Student: The target is a putative glycosyl transferase domain protein from Chroococcales: MPSKIQVLLASGRAIIASVPAAGTAARAIERSGGGLVVNPEDPEALATAILKLYKNPDLANILGEKGRQYAEENYAFEKTLDQYEKLFSQVIS

The starting nanobody, numbered sequentially along the chain, is: QVQLQESGGGLVQAGGSLRLSCAASGTTISRYWTGWYRQAPGKEREFVATITTDGSTYYADSVKGRFTISRDNAKNTVYLQMNSLKPEDTAVYYCAVYPLIIRRGGGYTTYWGQGTQVTVSS

Computed backbone of the complex, before any changes:
Amino acid sequence: MPSKIQVLLASGRAIIASVPAAGTAARAIERSGGGLVVNPEDPEALATAILKLYKNPDLANILGEKGRQYAEENYAFEKTLDQYEKLFSQVIS
Amino acid sequence: QVQLQESGGGLVQAGGSLRLSCAASGTTISRYWTGWYRQAPGKEREFVATITTDGSTYYADSVKGRFTISRDNAKNTVYLQMNSLKPEDTAVYYCAVYPLIIRRGGGYTTYWGQGTQVTVSS
């Protein structure tokens, strides 16, 4: 889940994430400004978030741009590579 | 309870300037994206400007270069400086606070002020 959030933020598209508000994914989206967070199992909130972005395309573009900028600053290739190298180093040996 | 109070609207001649203020209570606006929208008679409400939590600013193309959004955290207030005003800027201007976390129970999304009228005469 967290690595999918990093990739989605880097895409430059606004995100609607159905994740717990207290979780790390919600914090990342809120810190980045790259999307909207709705609680899981809440179709009314999801519909509201979709309509908000549909009716406010300038907002959607700003969210996408902020998410990309955040990903570039915080998930830069070397930082991401270091995390993946640590994770995968034992698989290679 | 979040409350937003706009002020600074009025009648101004084309080419003139106005400064709108949006004083907030019940929240700390620096923790949220905030901005301005406007609605002219017979038109949909449209985006004008946003200031994000890190202070980045964004503008609709129609106002870019003429309008400046800013925030005074000590006064819990967002401003819209409007220069080189045109008759097409005539609208009710609304302050907005938008949390990025949308919660159940209708505590979603955008909090709006009551609006302040801006009228630009030719």
């Amino acid at each position: 889940m967290p690595s999918k959030i990093q990739v989605l933020l880097a895409s430059g598209r606004a995100i609607i994430a159905s994740v717990p508000a207290a979780g790390t994914a919600a914090r990342a989206i809120e810190r980045s400004g790259g999307g909207l967070v709705v609680n899981p199992e809440d179709p009314e909130a999801l519909a509201t978030a979709i309509l908000k972005l549909y009716k406010n395309p300038d907002l959607a573009n700003i969210l996408g741009e902020k998410g990309r900028q955040y990903a570039e600053e915080n998930y830069a290739f070397e930082k991401t590579l270091d995390q993946y190298e640590k994770l995968f180093s034992q698989v290679i040996s | 309870q979040v409350q937003l109070q706009e002020s600074g609207g009025g009648l101004v001649q084309a080419g003139g300037s106005l400064r709108l203020s949006c004083a907030a209570s019940g929240t700390t606006i620096s923790r949220y994206w905030t901005g301005w929208y406007r609605q002219a008679p017979g038109k949909e409400r449209e985006f004008v400007a946003t200031i994000t939590t890190d202070g980045s600013t964004y503008y609709a193309d129609s106002v870019k270069g003429r309008f400046t959004i800013s925030r005074d955290n000590a006064k819990n207030t967002v401003y819209l400086q409007m220069n080189s005003l045109k008759p097409e800027d005539t609208a009710v201007y609304y302050c907005a606070v938008y949390p990025l976390i949308i919660r159940r129970g209708g505590g979603y999304t955008t909090y709006w002020g009551q609006g302040t009228q801006v009228t630009v005469s030719s």

Tutor: All structures and binding changes here are computed predictions, not measurements.

Student: The starting nanobody has no reliable pose, so its contacts are unknown. Would Arg31 to Leu and Trp33 to Tyr in CDR1, with Pro99 to Arg in CDR3, disrupt binding?

Tutor: Yes, predicted binding worsens. The pose remains uncertain, so contacts offer no explanation.

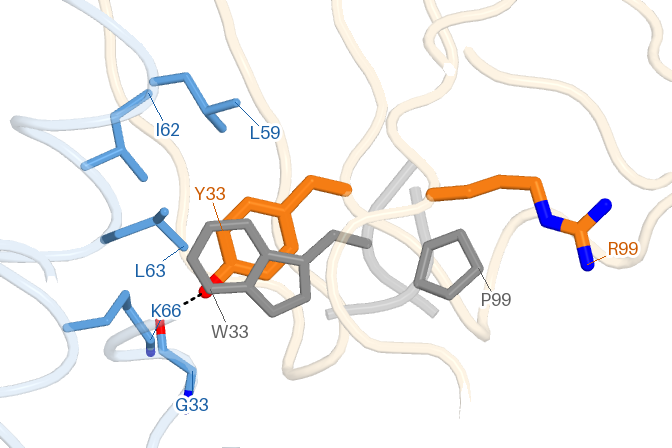
Trp33 to Tyr and Pro99 to Arg, with old side chains gray, new ones orange, and target residues including Leu59 and Ile62 blue. Here and below, any dashes link polar atoms that lie close in one sampled model; the text goes by what most predictions agree on, which may be fewer bonds.

Student: What's the binding outcome of Tyr108 to Asp in CDR3, again without known contacts?

Tutor: A large predicted improvement, making this the parent sequence. A credible pose emerges, although Asp108 has no steady target contact. Its effect may be indirect, perhaps through loop shape or charge.

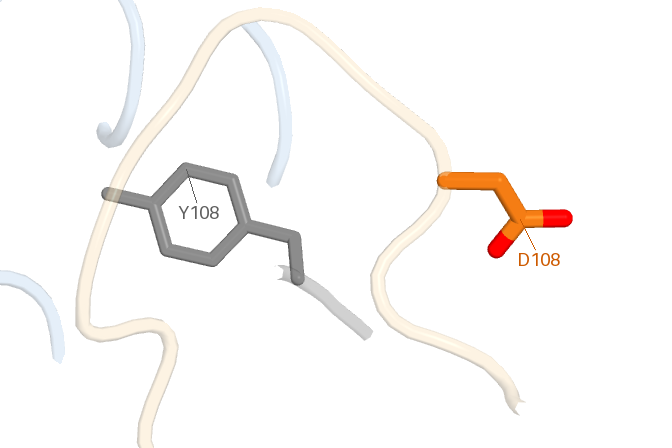
Tyr108 to Asp, with the old binder laid onto the new pose and no target residue close enough to draw.

Student: Trp33 now rests against the target's Gly33, Leu59, Ile62, Leu63 and Lys66, while Gly107 in CDR3 grazes its Thr48. Does Trp33 to Val with Gly107 to Thr leave binding unchanged?

Tutor: No, predicted binding falls sharply and the pose becomes unreliable. Valine may be too small for that largely hydrophobic patch, though either substitution could be responsible.

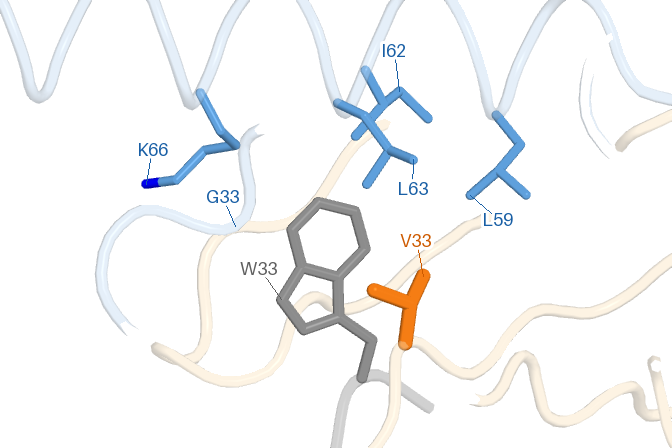
Trp33 to Val, with the target's Gly33, Leu59, Ile62, Leu63 and Lys66.

Student: Asp54 in CDR2 forms a salt bridge with the target's Lys66. What's your estimate for Asp54 to Trp with Gly107 to Tyr, beside the target's Thr48?

Tutor: Much weaker binding, by this estimate, with no dependable pose. Tryptophan cannot supply the negative charge, and tyrosine may crowd the loop.

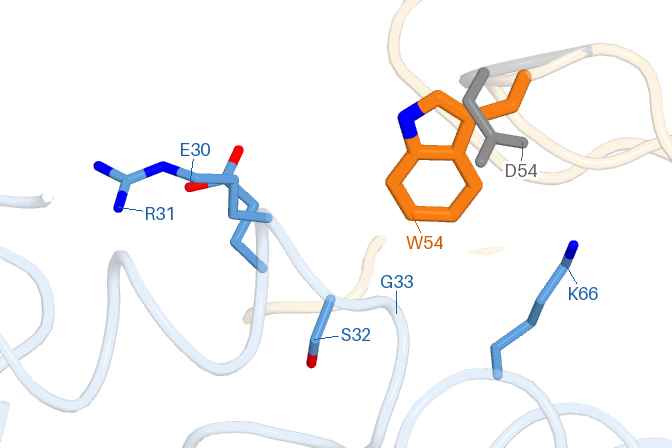
Asp54 to Trp, with target residues including Glu30, Arg31 and Lys66.

Student: Thr50 in CDR2 brushes the target's Ile62. Ile102 in CDR3 pairs backbones with its Val37 and packs against its Val38, Ala45 and Ala49. Are Thr50 to Ser, Ile102 to Asp and Gly107 to Leu together a gain or a loss?

Tutor: Seemingly a large loss, as the predicted pose dissolves. Placing a charge among nonpolar side chains is one plausible cause.

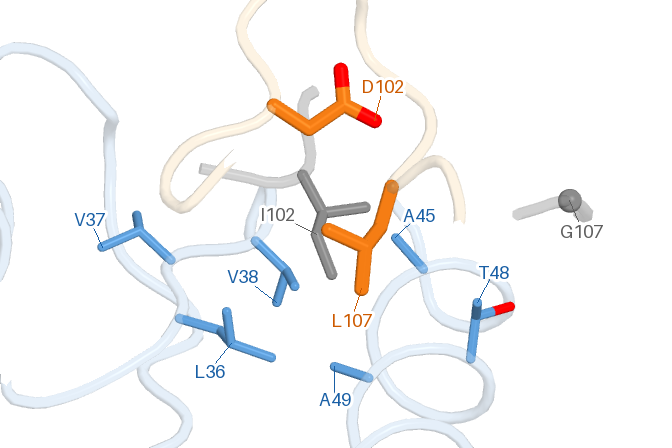
Ile102 to Asp and Gly107 to Leu, with target residues including Val37, Val38 and Thr48.

Student: The backbone of Gly106 in CDR3 hydrogen-bonds to the target's Thr48. Would Gly106 to Gln disrupt binding?

Tutor: Yes, binding is predicted to weaken. Glutamine finds no lasting contact, and this version of the loop may need glycine's flexibility.

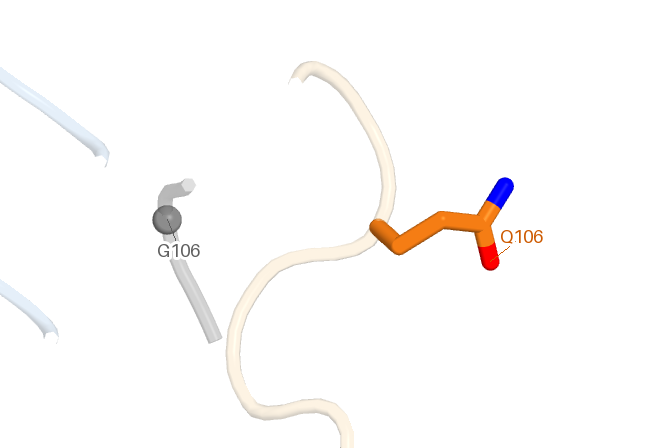
Gly106 to Gln, with the old binder laid onto the new pose and no target residue within drawing range.

Student: Arg104 in CDR3 only skims the target's Asp42 and Ala45. What's the outcome of Arg104 to Phe?

Tutor: A large predicted reduction, with no settled pose. Such light contacts hardly explain it, though a positive charge near the target's Asp42 may help.

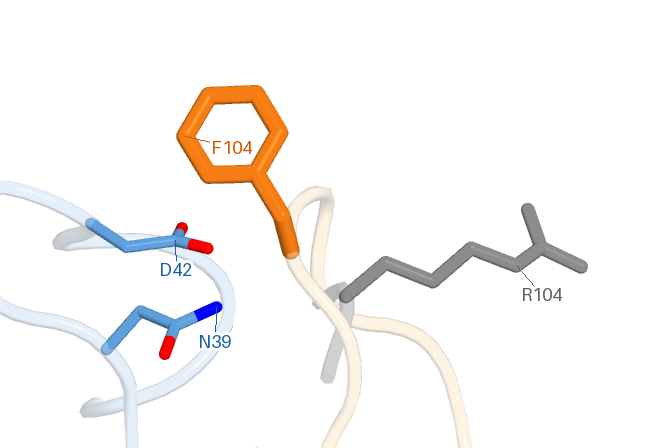
Arg104 to Phe, with the target's Asn39 and Asp42.

Student: In CDR3, Tyr98 lies against the target's Leu59, while Gly106 and Thr110 hydrogen-bond to its Thr48 and Lys52. Do Tyr98 to Lys, Gly106 to Asn and Thr110 to Arg leave binding unchanged?

Tutor: No, computed binding drops steeply and the pose is no longer trustworthy. The target's Lys52 might repel the two added positive charges.

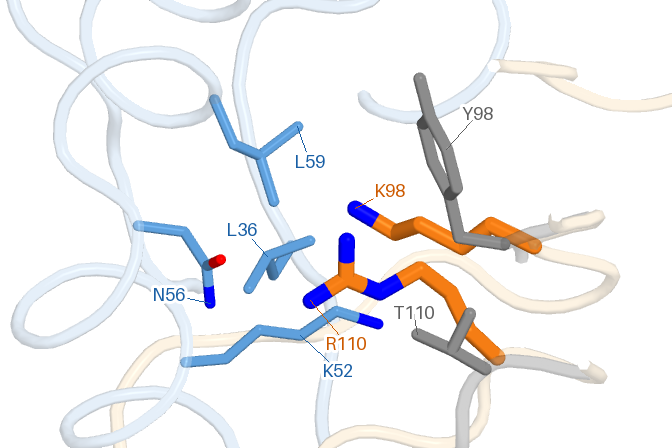
Tyr98 to Lys and Thr110 to Arg, laid onto the earlier pose, with target residues including Lys52 and Leu59.

Student: Tyr98 contacts the target's Leu59, and Pro99 just reaches its Lys52. Would Tyr98 to His with Pro99 to Leu strengthen, weaken or preserve binding?

Tutor: Strengthen it, by this estimate, giving a new parent sequence. His98 keeps the packing and hydrogen-bonds to the target's Lys52, while Leu99 lightly touches its Leu36 and Lys52. Gly106 loses its bond, but Arg104, Gly105 and Thr109 gain contacts with the target's Asn39, Asp42 and Lys52, respectively. A small polar ring may suit position 98, though the two substitutions cannot be separated.

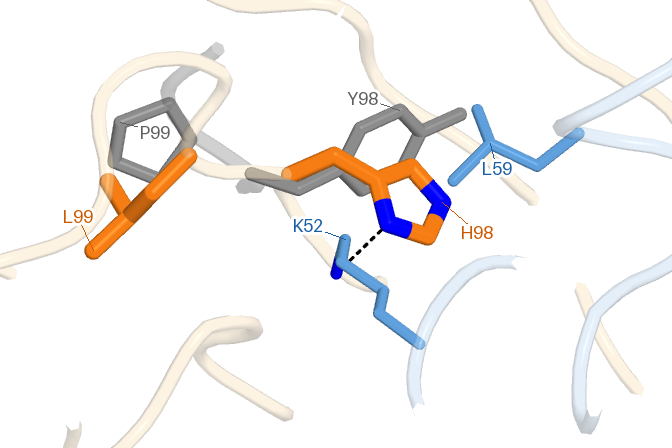
Tyr98 to His and Pro99 to Leu, with the target's Lys52 and Leu59.

Student: Ile102 holds the target's Val37 backbone and nearby side chains, Gly105 bonds to its Asp42, and Gly106 grazes its Glu44, Ala45 and Thr48. Are Ile102 to Leu, Gly105 to Ser and Gly106 to Lys a gain or a loss?

Tutor: Seemingly a heavy loss, with no convincing predicted pose. Isoleucine's branching may favor strand pairing, or the glycines may permit a necessary turn.

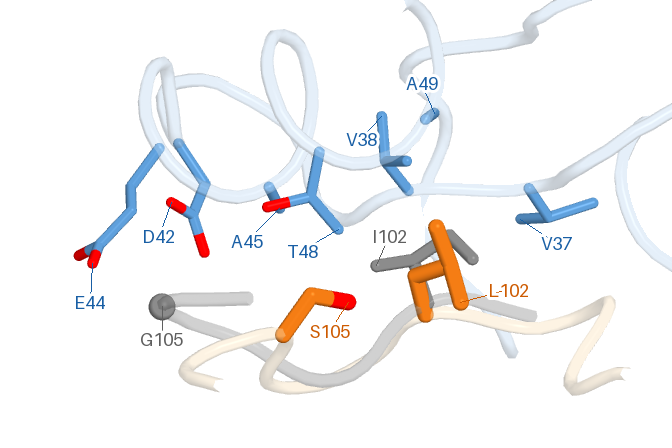
Ile102 to Leu and Gly105 to Ser, with target residues including Val37, Val38 and Asp42.

Student: With Gly106 making only those light contacts, would Gly106 to Gln disrupt binding in this parent sequence?

Tutor: Yes, severely, in the prediction. Gln106 holds no steady contact. Arg104 takes over Gly105's bond to the target's Asp42 and leaves its Asn39, suggesting the loop shifts.

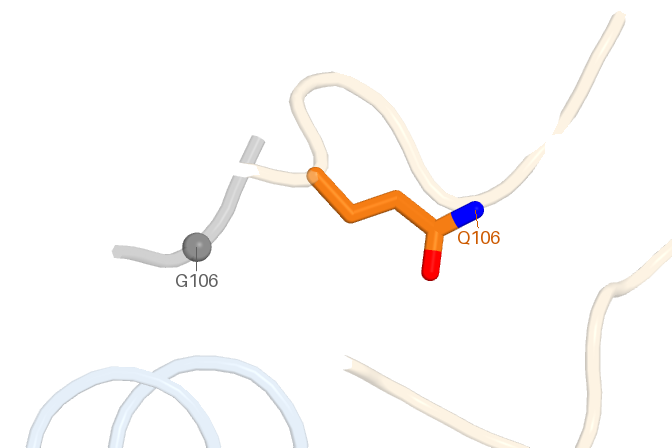
Gly106 to Gln, with the old binder laid onto the new pose and no target residue near enough to show.

Student: Trp33 covers the target's hydrophobic patch, and Gly106 and Gly107 brush its Thr48. What's the outcome of Trp33 to Tyr, Gly106 to Tyr and Gly107 to Gln?

Tutor: A large computed reduction. Tyr33 hydrogen-bonds to the backbone of the target's Gly33 but loses its Lys66. Tyr106 meets the target's Glu44, and Gln107 still grazes its Thr48. Arg103 replaces Arg104 at the target's Asn39, so loop rearrangement may outweigh the new contacts.

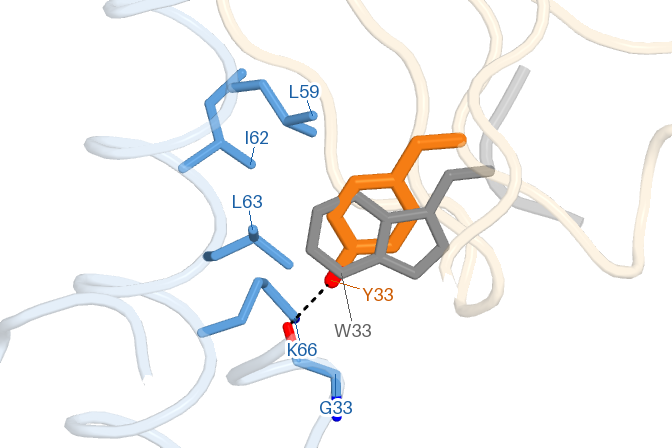
Trp33 to Tyr, with target residues including Gly33, Leu59 and Ile62.

Student: Tyr32 in CDR1 has no steady contact, unlike Trp33 on that patch. Does Tyr32 to His with Trp33 to Tyr leave binding unchanged?

Tutor: No, predicted binding goes far down. His32 makes no steady contact, Tyr33 bonds as before, and the same arginine exchange occurs. Ser56 gains packing against the target's Lys66. These contacts don't explain the drop.

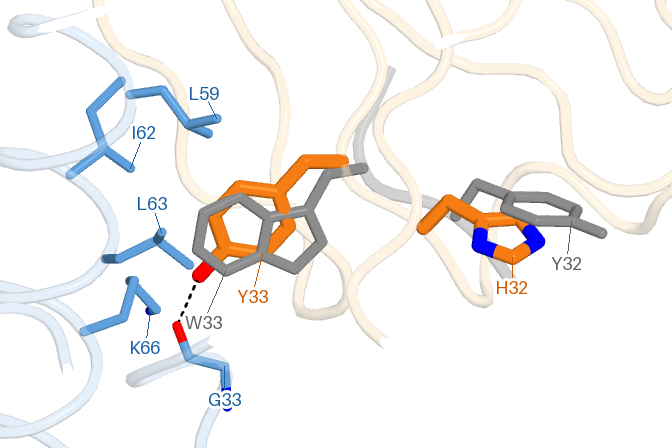
Tyr32 to His and Trp33 to Tyr, with target residues including Gly33, Ile62 and Leu63.

Student: His98 engages the target's Lys52 and Leu59, while Arg103 skims its Asp42 and Ala45. What's your estimate for His98 to Arg with Arg103 to Lys?

Tutor: Binding weakens greatly, by this estimate, and the pose becomes doubtful. Both mutants with a positive residue at 98 fare badly, suggesting repulsion from the target's Lys52, though neither isolates it.

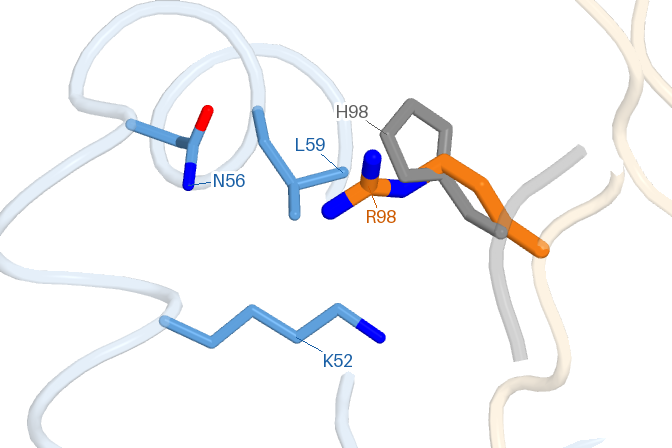
His98 to Arg, with the target's Lys52, Asn56 and Leu59.

Student: Ile29 in CDR1 has no steady contact, while Thr109 in CDR3 packs against the target's Lys52 and bonds to it through backbone and side chain. Is Ile29 to Leu with Thr109 to Gly a gain or a loss?

Tutor: Seemingly a large loss in predicted binding. Leu29 stays uninvolved and Gly109 hardly reaches the target's Lys52. Asp108's backbone bonds to that lysine, but His98's bond disappears, along with some Ile102 and Arg104 packing. CDR3's grip may loosen.

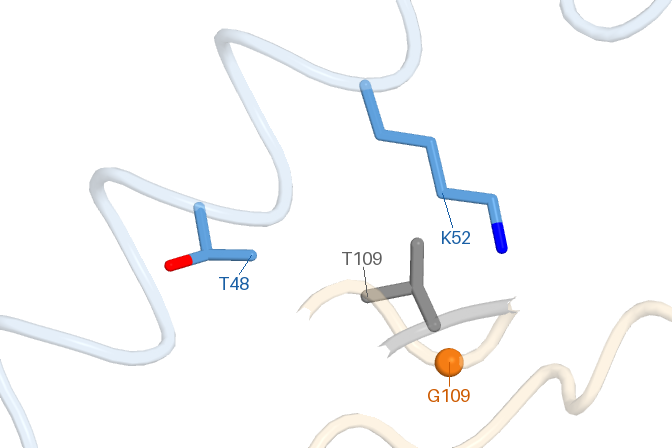
Thr109 to Gly, with the target's Thr48 and Lys52.

Student: Trp33 covers the target's patch, Gly106 grazes its Thr48, and Thr109 holds its Lys52. Would Trp33 to Tyr, Gly106 to Gln and Thr109 to Gly together disrupt binding?

Tutor: No, they enhance predicted binding, and this becomes the parent sequence. Tyr33 bonds to the target's Gly33 backbone and packs against its Ile62 and Leu63. Gln106 has no steady contact. Gly109 only brushes the target's Lys52, but Asp108 engages it and His98 keeps its bond. Ser56 gains packing while Leu100 and Ile102 lose some. Each substitution appeared in poorer mutants, so they seem interdependent; perhaps Gly109 restores flexibility lost at 106.

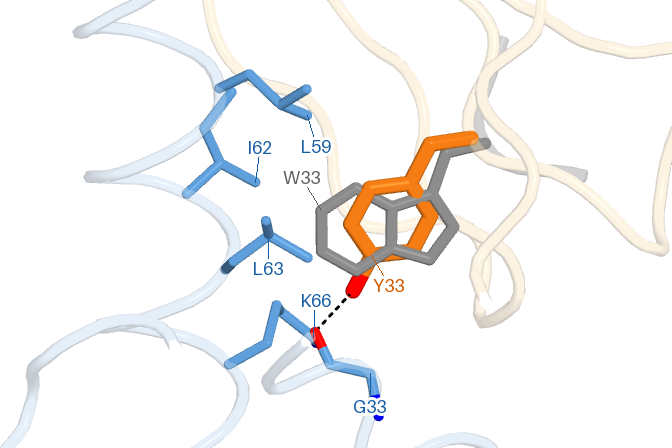
Trp33 to Tyr, with target residues including Gly33, Ile62 and Leu63.

Student: Leu100 in CDR3 pairs backbones with the target's Val37. What's the outcome of Leu100 to Asn?

Tutor: A predicted reduction. The pairing survives and Ile102 gains packing, but His98 loses the target's Lys52, and Ser56 stops packing against its Lys66. Leucine may help position the binder.

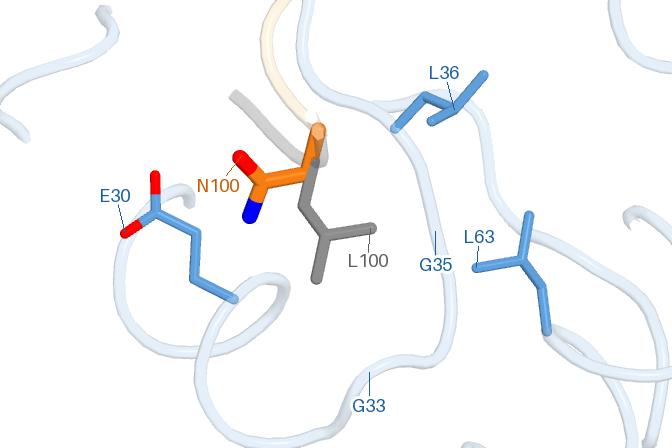
Leu100 to Asn, with target residues including Gly35, Leu36 and Leu63.

Student: Tyr33 bonds to the target's Gly33, and Thr52 in CDR2 rests against its Lys66. Does Tyr33 to Met with Thr52 to Arg leave binding unchanged?

Tutor: No, modelled binding falls sharply. Met33 retains only the target's Ile62. Arg52 forms a salt bridge with its Glu65 and bonds to its Ile62 backbone, but Ser56 and Tyr58 lose its Lys66. The new bonds probably cannot offset the lost ring and displaced contacts.

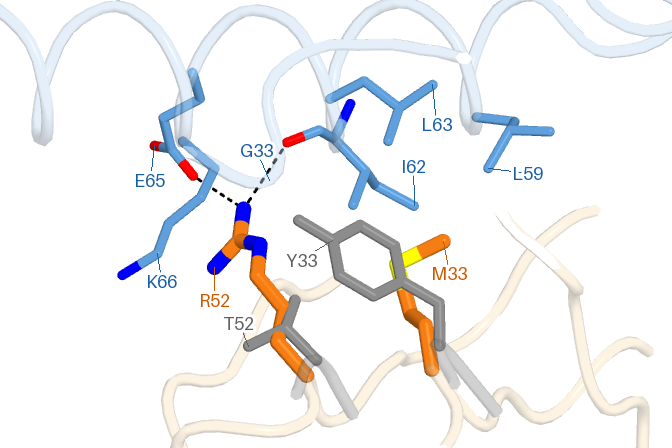
Tyr33 to Met and Thr52 to Arg, with target residues including Ile62, Glu65 and Lys66.

Student: Which design is best overall?

Tutor: The one carrying Trp33 to Tyr, Tyr98 to His, Pro99 to Leu, Gly106 to Gln, Tyr108 to Asp and Thr109 to Gly. It has a confidently modelled interface and is predicted to bind far better than the start: QVQLQESGGGLVQAGGSLRLSCAASGTTISRYYTGWYRQAPGKEREFVATITTDGSTYYADSVKGRFTISRDNAKNTVYLQMNSLKPEDTAVYYCAVHLLIIRRGQGDGTYWGQGTQVTVSS

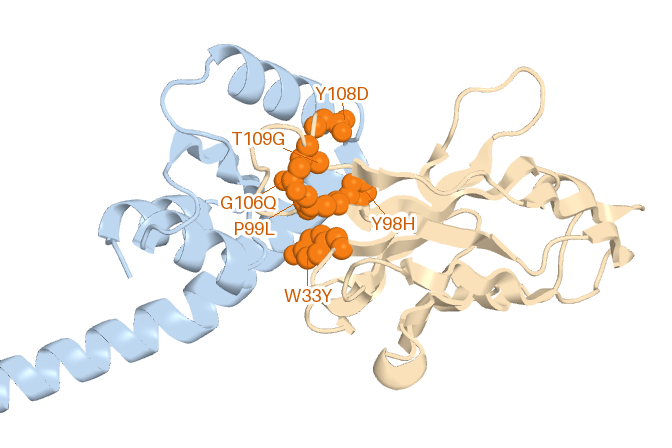
The final complex, with the target pale blue, the binder pale orange and substituted side chains as orange spheres.

Student: What does this target want from a binder?

Tutor: The predictions favor an aromatic residue at binder position 33, with Phe47, Thr50 and Tyr58 helping cover the helical surface around the target's Ile62. In CDR3, they favor hydrophobic residues at 100 to 102: Leu100 and Ile102 pair backbones with the target's Val37 strand, while Ile101 packs against its Ala21, Glu30 and Val37.

Two target lysines take polar or acidic partners. Its Lys52 meets the binder's His98, Thr110 and Asp108 backbone, and its Lys66 meets Asp54 and Ser56.

The predictions disfavor added positive charge near those lysines, losing the ring at 33, and phenylalanine at 104. Replacing the glycines at 105 to 107 usually accompanies weaker predicted binding, but Gln106 shows that a substitution unfavorable alone can belong to a favorable combination.